Designing a minibinder against a bacterial DUF2848 domain-containing protein

Target, the DUF2848 domain-containing protein: MRRCCSTSRSISDGHQRMMARPPNLELPGSFTMRSHTVELVIESKTGSQLRSFPVGSVSGARFSSRDTRGMRRELDAMIAEDGHFTGATRTNPSIFRIGCYLLTQDDEFEVQGILTGCEAEVVAICTGDEIFISVGSDQCDRELDPIFPDKPKQMCPHPIASTAWPYEEVRDHWDQLRIYSEVEVAGHTVPLQDTSIDTQVDLEYLLAMDPVKSLSEPKVLYCGATPFLSDSIAEAIREHDLPAATAHGTGDRTLLRLYDPVLDRTIEHRFRAVPLGDELQERNLIPVVGKPGG

Starting binder: MSENLLEYLFQEASKEVTREAAEGDDPEEVAEDFAEKKEVDEEDKDKFISMVLSFYSKNKDKLTEQVLGGDTGAAIGLAAKEFRKEWNK

Modelled complex:
Amino acid sequence: MRRCCSTSRSISDGHQRMMARPPNLELPGSFTMRSHTVELVIESKTGSQLRSFPVGSVSGARFSSRDTRGMRRELDAMIAEDGHFTGATRTNPSIFRIGCYLLTQDDEFEVQGILTGCEAEVVAICTGDEIFISVGSDQCDRELDPIFPDKPKQMCPHPIASTAWPYEEVRDHWDQLRIYSEVEVAGHTVPLQDTSIDTQVDLEYLLAMDPVKSLSEPKVLYCGATPFLSDSIAEAIREHDLPAATAHGTGDRTLLRLYDPVLDRTIEHRFRAVPLGDELQERNLIPVVGKPGG
Amino acid sequence: MSENLLEYLFQEASKEVTREAAEGDDPEEVAEDFAEKKEVDEEDKDKFISMVLSFYSKNKDKLTEQVLGGDTGAAIGLAAKEFRKEWNK
């Protein structure tokens, strides 16, 4: 008998199998707590209001570039030749989900290993006919990312800021919103992202996708990554001999920023992703295959 | 050139070779031009280019999917693993 349906009575048979299955595991009244809430200061043209959202689902978009014509041609060609593609590549964008308990507004959280860097993104909080806009980081385990489509995201807490704007106040100039992020590494500040979000599919496109429409409210949606400042990151690594993981690792501190240039207002969030375990620096700890020394 | 920079440039070269090859360019020429433009030291250059091309050849379909979509996270993770495994081998 399923835990939530019913209830209470077993009618069938007292003969032999009085016990083979889990008993009625329904826990009414004692297990009705929400998993997570997010608290947001809604900064609007008319003032500030603290709101609390009992998060119903957390999801995000991969492959969210607005210019999909080149990718669609290549994907169609690859499918026609081989026919073997993962579900993550069948749509543009692809929607992933993570557990609601991973959503965090804390300024510090633990991650597995150093390759779990920042991906600053717009975050939408949707409930009823209300939509609020904030900023967060779609943290991803880059060692698992080549192997699994969704587990690399599920491995990581997902930061979100504590301030949001009504979507109605930014809808008409959505493409002008700007994402900025930076990491501090070994005493050096390295900008990672600094661009408008006009490179990504817009929020209304994402909300209309069937996988997103079916999600439980309040929905928290990470709206897709913007490009990294690859040349300037390379120059910072060269100039200061920073780790290769500067762009996509934990660093020492991270800053996320969403800027509305039309209303001249900013949402910021700062955090530190704390890498667990020195054993994840395995290039110094893995036995050399072959003869040491030569 | 430091291994830190070589590892980062390997990730970036792999993305660029993937994107340009999808546009019809010769992967070898792209990798050679990248190494020259980013000033990879002469003592590392042949090895760097060879590794970029080998990595691209082995992972072409996955790299193409990730890089053309604009979500390069899996490509970065795969490239980081390849460099750490192969560079000092």

All structures and outcomes here are computed predictions, and none has been measured.

1. The first trial puts Q11F and A80W into the binder, and predicted affinity decreases sharply. In helix 1, Q11 only grazes target A244 and H248, while A80 in helix 4 has no stable partner. With aromatic rings at both positions, the model cannot place the binder reliably. The added bulk may be hard to accommodate, but either substitution could be responsible. The starting binder remains the parent sequence.

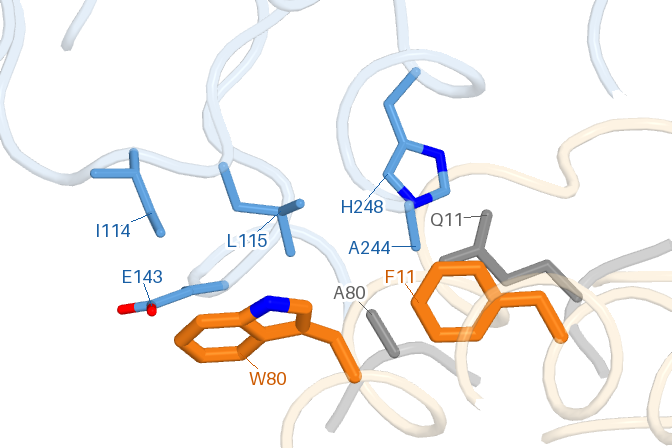
Q11F and A80W with target L115, E143, A244 and H248, showing old side chains in gray, new ones in orange and target residues in blue. Dashes in these pictures mark polar contacts in a single prediction; the text counts only contacts that most of the models share.

2. K38Q with S57D comes out far behind in the prediction. Binder K38, in helix 2, forms a salt bridge with target D231 and a backbone hydrogen bond to target R238; S57 in helix 3 makes no lasting contact. The variant has no dependable binding mode. Glutamine lacks the charge that pairs with aspartate, a plausible cause, although S57D may contribute.

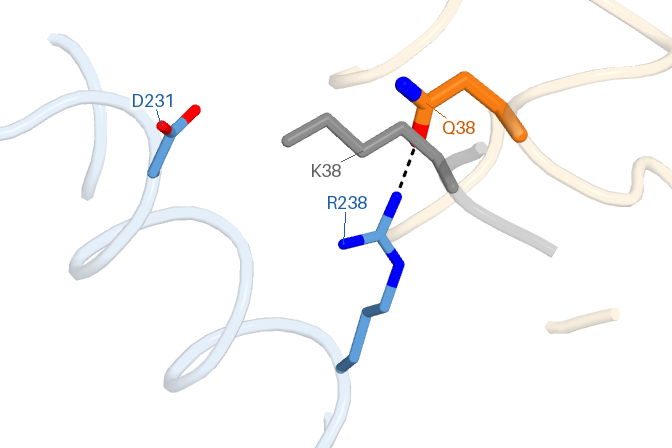
K38Q with target D231 and R238.

3. With V30A and K38Y, predicted affinity increases. Binder Y38 trades the salt bridge for a hydrogen bond to target D231, keeps the backbone bond to target R238 and adds packing against target A234. Tyrosine may suit this spot by serving a polar and a nonpolar neighbor at once. Binder N4 also gains a hydrogen bond to the backbone of target L242. Position 30, also in helix 2, has no steady target contact in either form, though an indirect effect is possible. Both substitutions enter the parent sequence.

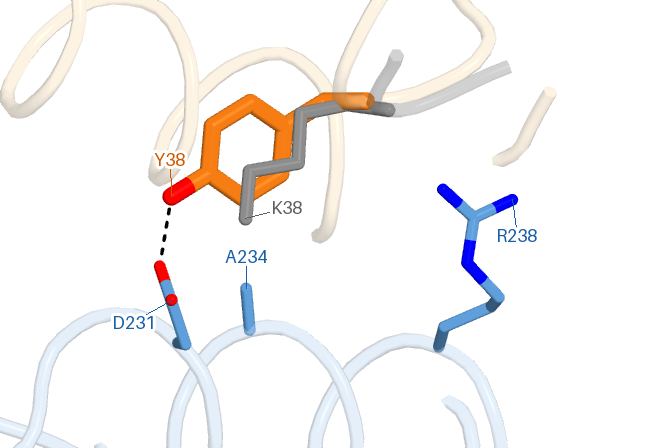
K38Y with target D231, A234 and R238.

4. The calculation strongly disfavors L68F with R84Q. Binder L68 in helix 3 brushes target M71, E74 and L75, and binder R84 in helix 4 rests on target L115. No reliable complex emerges for the variant. A rigid ring might crowd the target helix, or the shorter glutamine might give up useful packing.

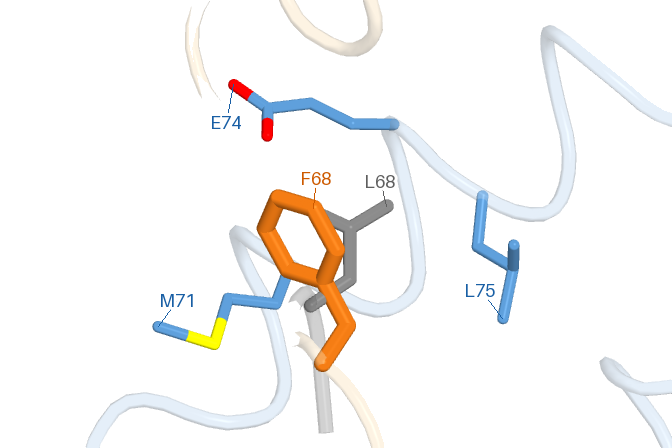
L68F, overlaid on the parent's pose, with target M71, E74 and L75.

5. E7K and D71S make the design much less likely to bind, by the model. Binder E7 in helix 1 lies against target A244. The binder's loop residue D71 contacts target R62 and F63 and forms a salt bridge with the arginine. Serine would ease a possible repulsion from nearby target D145 but cannot keep that bridge. This loss, or the charge reversal at position 7, may explain why the binder's placement becomes uncertain.

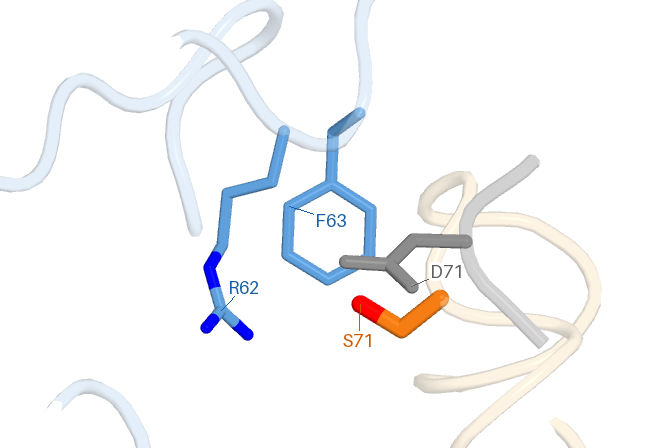
D71S, overlaid on the parent's pose, with target R62 and F63.

6. G69S with L78I comes out behind in the prediction. Binder S69 in helix 3 makes fuller contact with target F63 than glycine does, and binder I78 in helix 4 still meets target P146. Elsewhere, binder E65 gains contact with target A88, while binder Y8 loses its hydrogen bond to the backbone of target S230. The local contacts do not explain the decline, though that lost bond may matter.

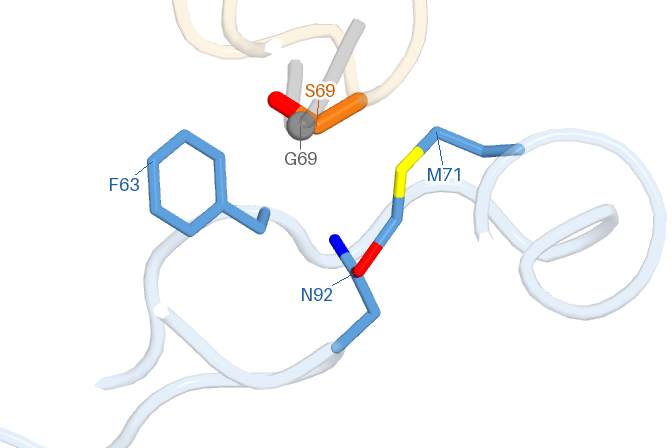
G69S with target F63, M71 and N92.

7. For M1Y with Y38N, predicted affinity decreases steeply. The binder's terminal M1 only skims target R238, whereas Y38 engages target D231, A234 and R238. The variant cannot be positioned with confidence. Asparagine can form hydrogen bonds, but it probably lacks tyrosine's reach and packing surface; its effect cannot be separated from that of M1Y.

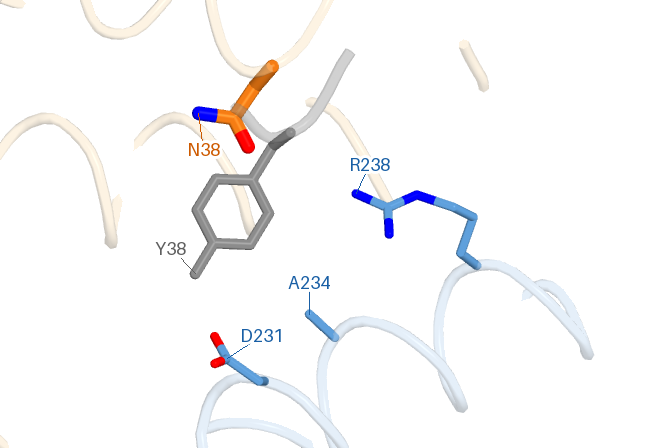
Y38N with target D231, A234 and R238.

8. K60V and G70E are heavily disfavored by the calculation. Binder K60 in helix 3 has no regular partner on the target, and binder G70, in a loop, lightly touches target F63. Such sparse contacts say little about why no convincing complex results. The loop may need glycine's backbone freedom, or valine may weaken the helix.

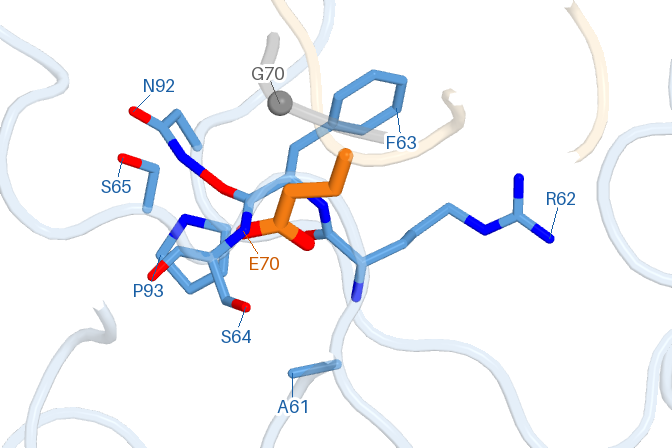
G70E, overlaid on the parent's pose, with target R62, F63, S64 and S65.

9. I76L with L78W, both in helix 4, is less likely to bind, by the model. Binder W78 stays on target P146 and adds a backbone-to-backbone hydrogen bond with target R142. Binder Y8 also reaches target A247, and binder K81 forms a salt bridge with target E143. However, binder L76 loses isoleucine's contact with target H248, and binder A74 loses its packing and backbone hydrogen bond with target D145. The new contacts apparently do not repay the lost ones.

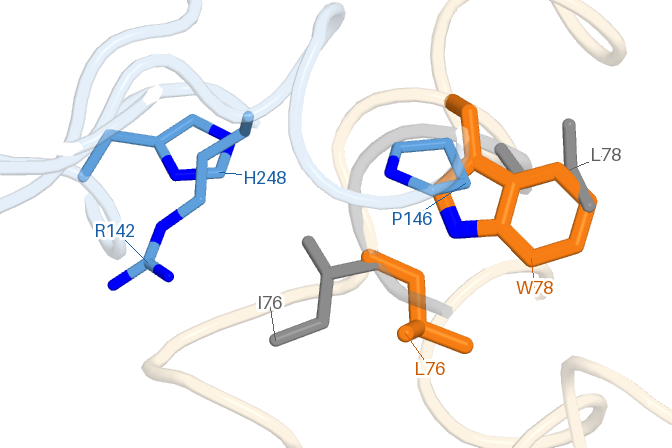
L78W and I76L with target R142, P146 and H248.

10. Y8I and A74Y fall far behind in the prediction. Binder Y8 in helix 1 nestles among target I233, A234, I237 and A244 and hydrogen-bonds to the backbone of target S230. Isoleucine offers neither the ring nor the hydroxyl. Binder A74 sits against target D145, where tyrosine may not fit. Either change could account for the absence of a well-defined complex.

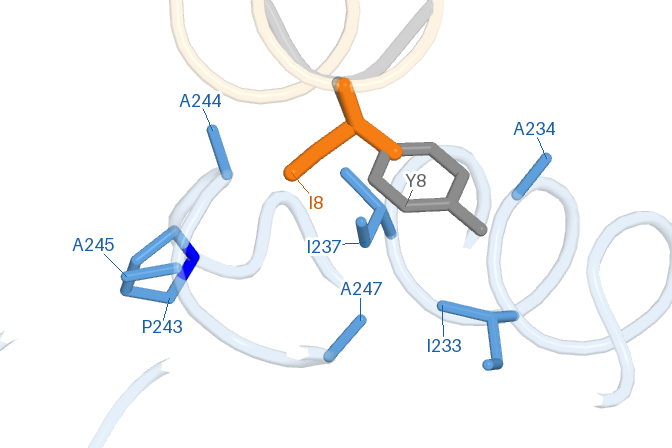
Y8I, overlaid on the parent's pose, with target I233, A234, I237 and A244.

11. The next trial pairs E39Q with T64Y, and predicted affinity decreases. Binder loop position 39 stays in marginal contact with target R238. In helix 3, Y64 keeps threonine's packing against target M78 and extends to target F85. These contacts leave the decrease unexplained: touching more of the target does not guarantee a better prediction.

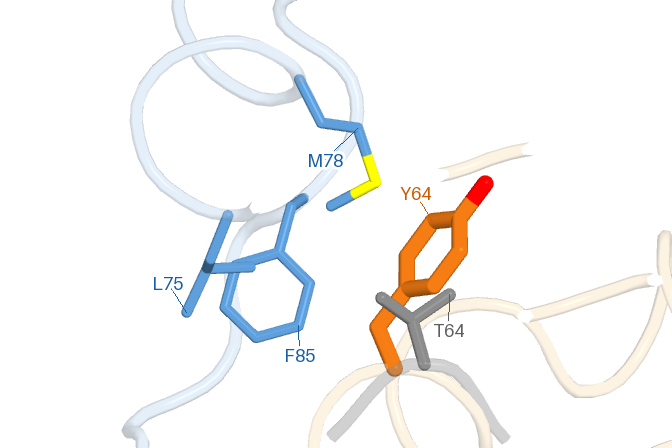
T64Y with target L75, M78 and F85.

12. Q66G with L78P is far less likely to bind, by the model. Binder Q66 in helix 3 grazes target F63 and R90, and binder L78 rests on target P146. Glycine loosens helices, and proline lacks the amide hydrogen that helical bonding requires. Damage to the binder's own fold is therefore a reasonable explanation for the lack of a reliable placement.

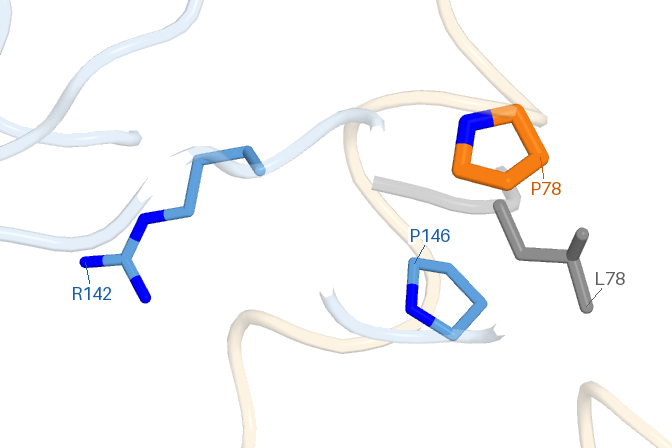
L78P with target R142 and P146.

13. E65M with A75V comes out ahead in the prediction. In helix 3, binder E65 lies against target F85, whereas M65 packs against target L75 and M78. A flexible, uncharged side chain plausibly suits this hydrophobic face of a target helix better than a carboxylate does. Binder K37 also gains a salt bridge with target D231. Binder position 75 in helix 4 has no stable target contact before or after, but valine may help indirectly. Both substitutions join the parent sequence.

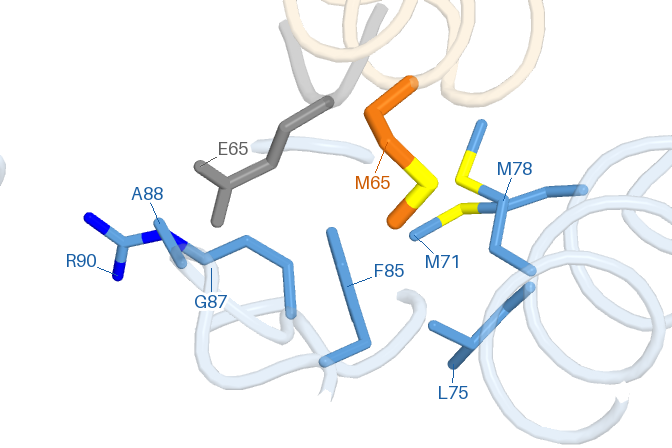
E65M with target L75, M78 and F85.

14. N4L and G70Y are strongly disfavored by the calculation. Binder N4 in helix 1 hydrogen-bonds to target D241 and the backbone of target L242, while packing against target L242 and P243. Leucine's side chain cannot form such bonds. Binder G70, now brushing target S65, again gives way to a larger residue. Either change might explain why the model finds no trustworthy arrangement.

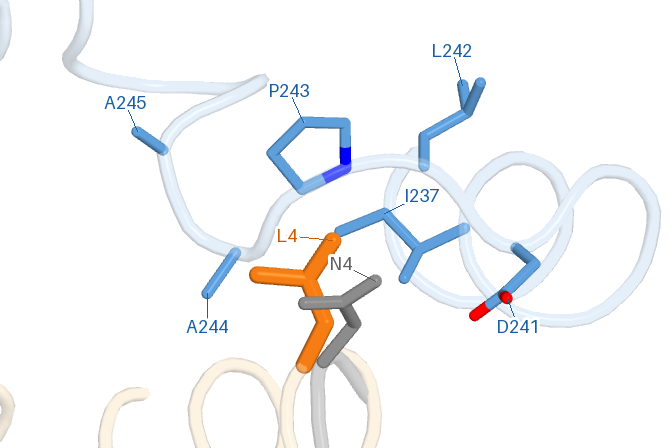
N4L, overlaid on the parent's pose, with target D241, L242 and P243.

15. With E12A and T64V, predicted affinity decreases. Binder A12 in helix 1 loses glutamate's hydrogen bond to target S230, and binder V64 keeps contact with target E74 but leaves target M78. The hydrogen bonds from binder S2 to target D241 and from binder Y8 to target S230 also disappear, as does the packing of binder I76 on target H248. The pattern suggests a general loosening of the interface.

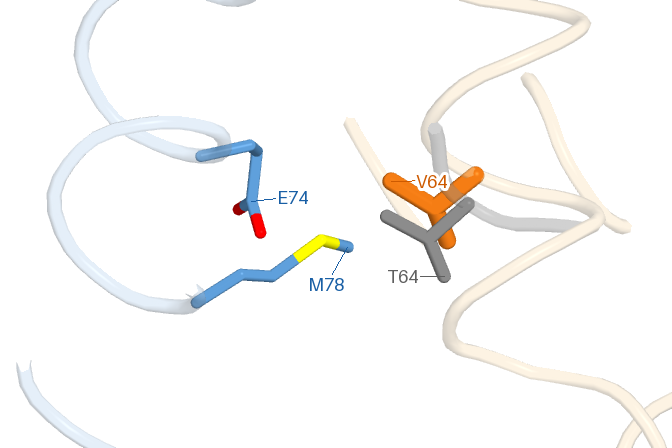
T64V with target E74 and M78.

16. Y38N with M65E comes out far behind in the prediction. The pair removes the tyrosine on target D231 and A234 and the methionine on target L75 and M78, leaving no clear binding mode. Earlier parents dock with E65, whereas N38 also accompanies the steep drop in trial 7. Suspicion thus falls more on asparagine, although it is never tested alone.

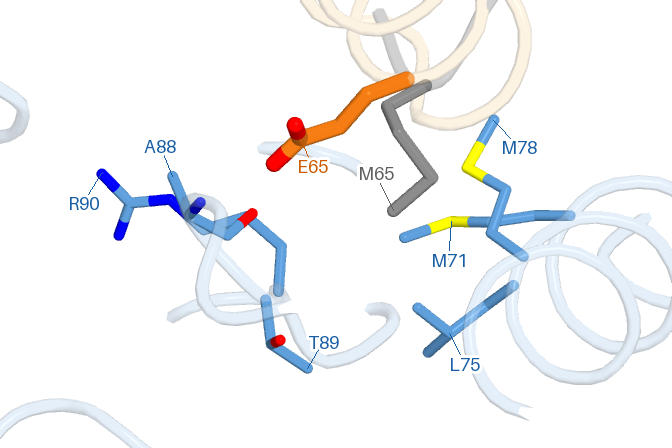
M65E, overlaid on the parent's pose, with target M71, L75 and M78.

17. L9Y and L78F make binding much less likely, by the model. Binder L9 in helix 1 just reaches target A234, and binder L78 lies on target P146. The variant has no dependable placement. Bulk at position 78 is an insufficient explanation, since the larger tryptophan still docks in trial 9. Tyrosine at position 9 may instead disturb the packing of helix 1.

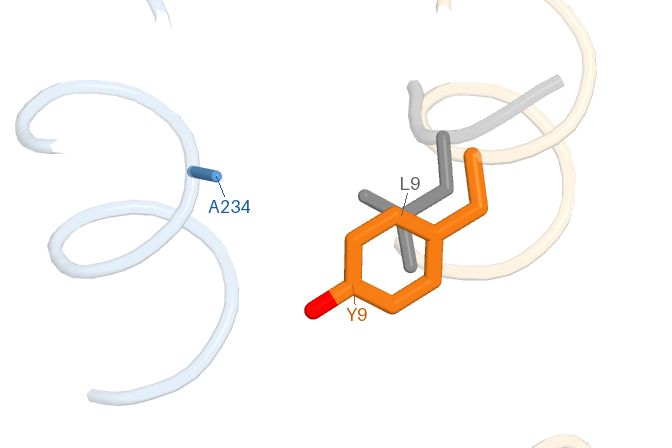
L9Y with target A234.

The best design is the parent sequence from trial 13, carrying V30A, K38Y, E65M and A75V. It comes out far ahead of the starting binder in the prediction, and its interface is modelled with confidence.

Final binder: MSENLLEYLFQEASKEVTREAAEGDDPEEAAEDFAEKYEVDEEDKDKFISMVLSFYSKNKDKLTMQVLGGDTGAVIGLAAKEFRKEWNK

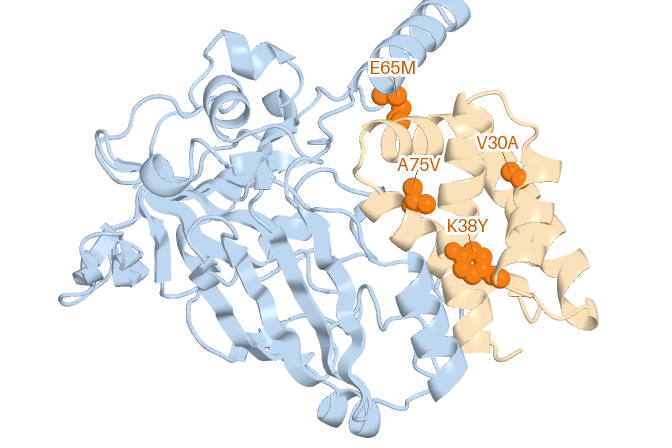
The final complex, with the target in pale blue, the binder in pale orange and side chains that differ from the start as orange spheres.

Because substitutions come in pairs, preferences at single positions are inferences. Along target residues S230 to A244, the predictions favor hydrophobic packing edged with hydrogen bonds. Binder L5 and Y8 cover the nonpolar patch, while polar S2, N4 and E12 bond around it. Binder Y38 brings a ring and a hydroxyl to target A234 and D231, and binder K37 supplies a positive charge for that aspartate.

Elsewhere, the predictions favor a flexible hydrophobic side chain, binder M65, against target L75 and M78, with threonine at binder position 64. They retain acidic binder D71 opposite target R62, small binder A74 against target D145, and aliphatic binder I76 and L78 on target H248 and P146, respectively.

The predictions disfavor designs that put an amide side chain at binder position 38, replace binder G70 or L78, or strip the polar groups from binder N4, Y8, E12 or D71. They also argue against helix-breaking residues and indiscriminate aromatic bulk: the only added ring in a favored design is Y38, which has both a surface to pack against and a partner for its hydroxyl.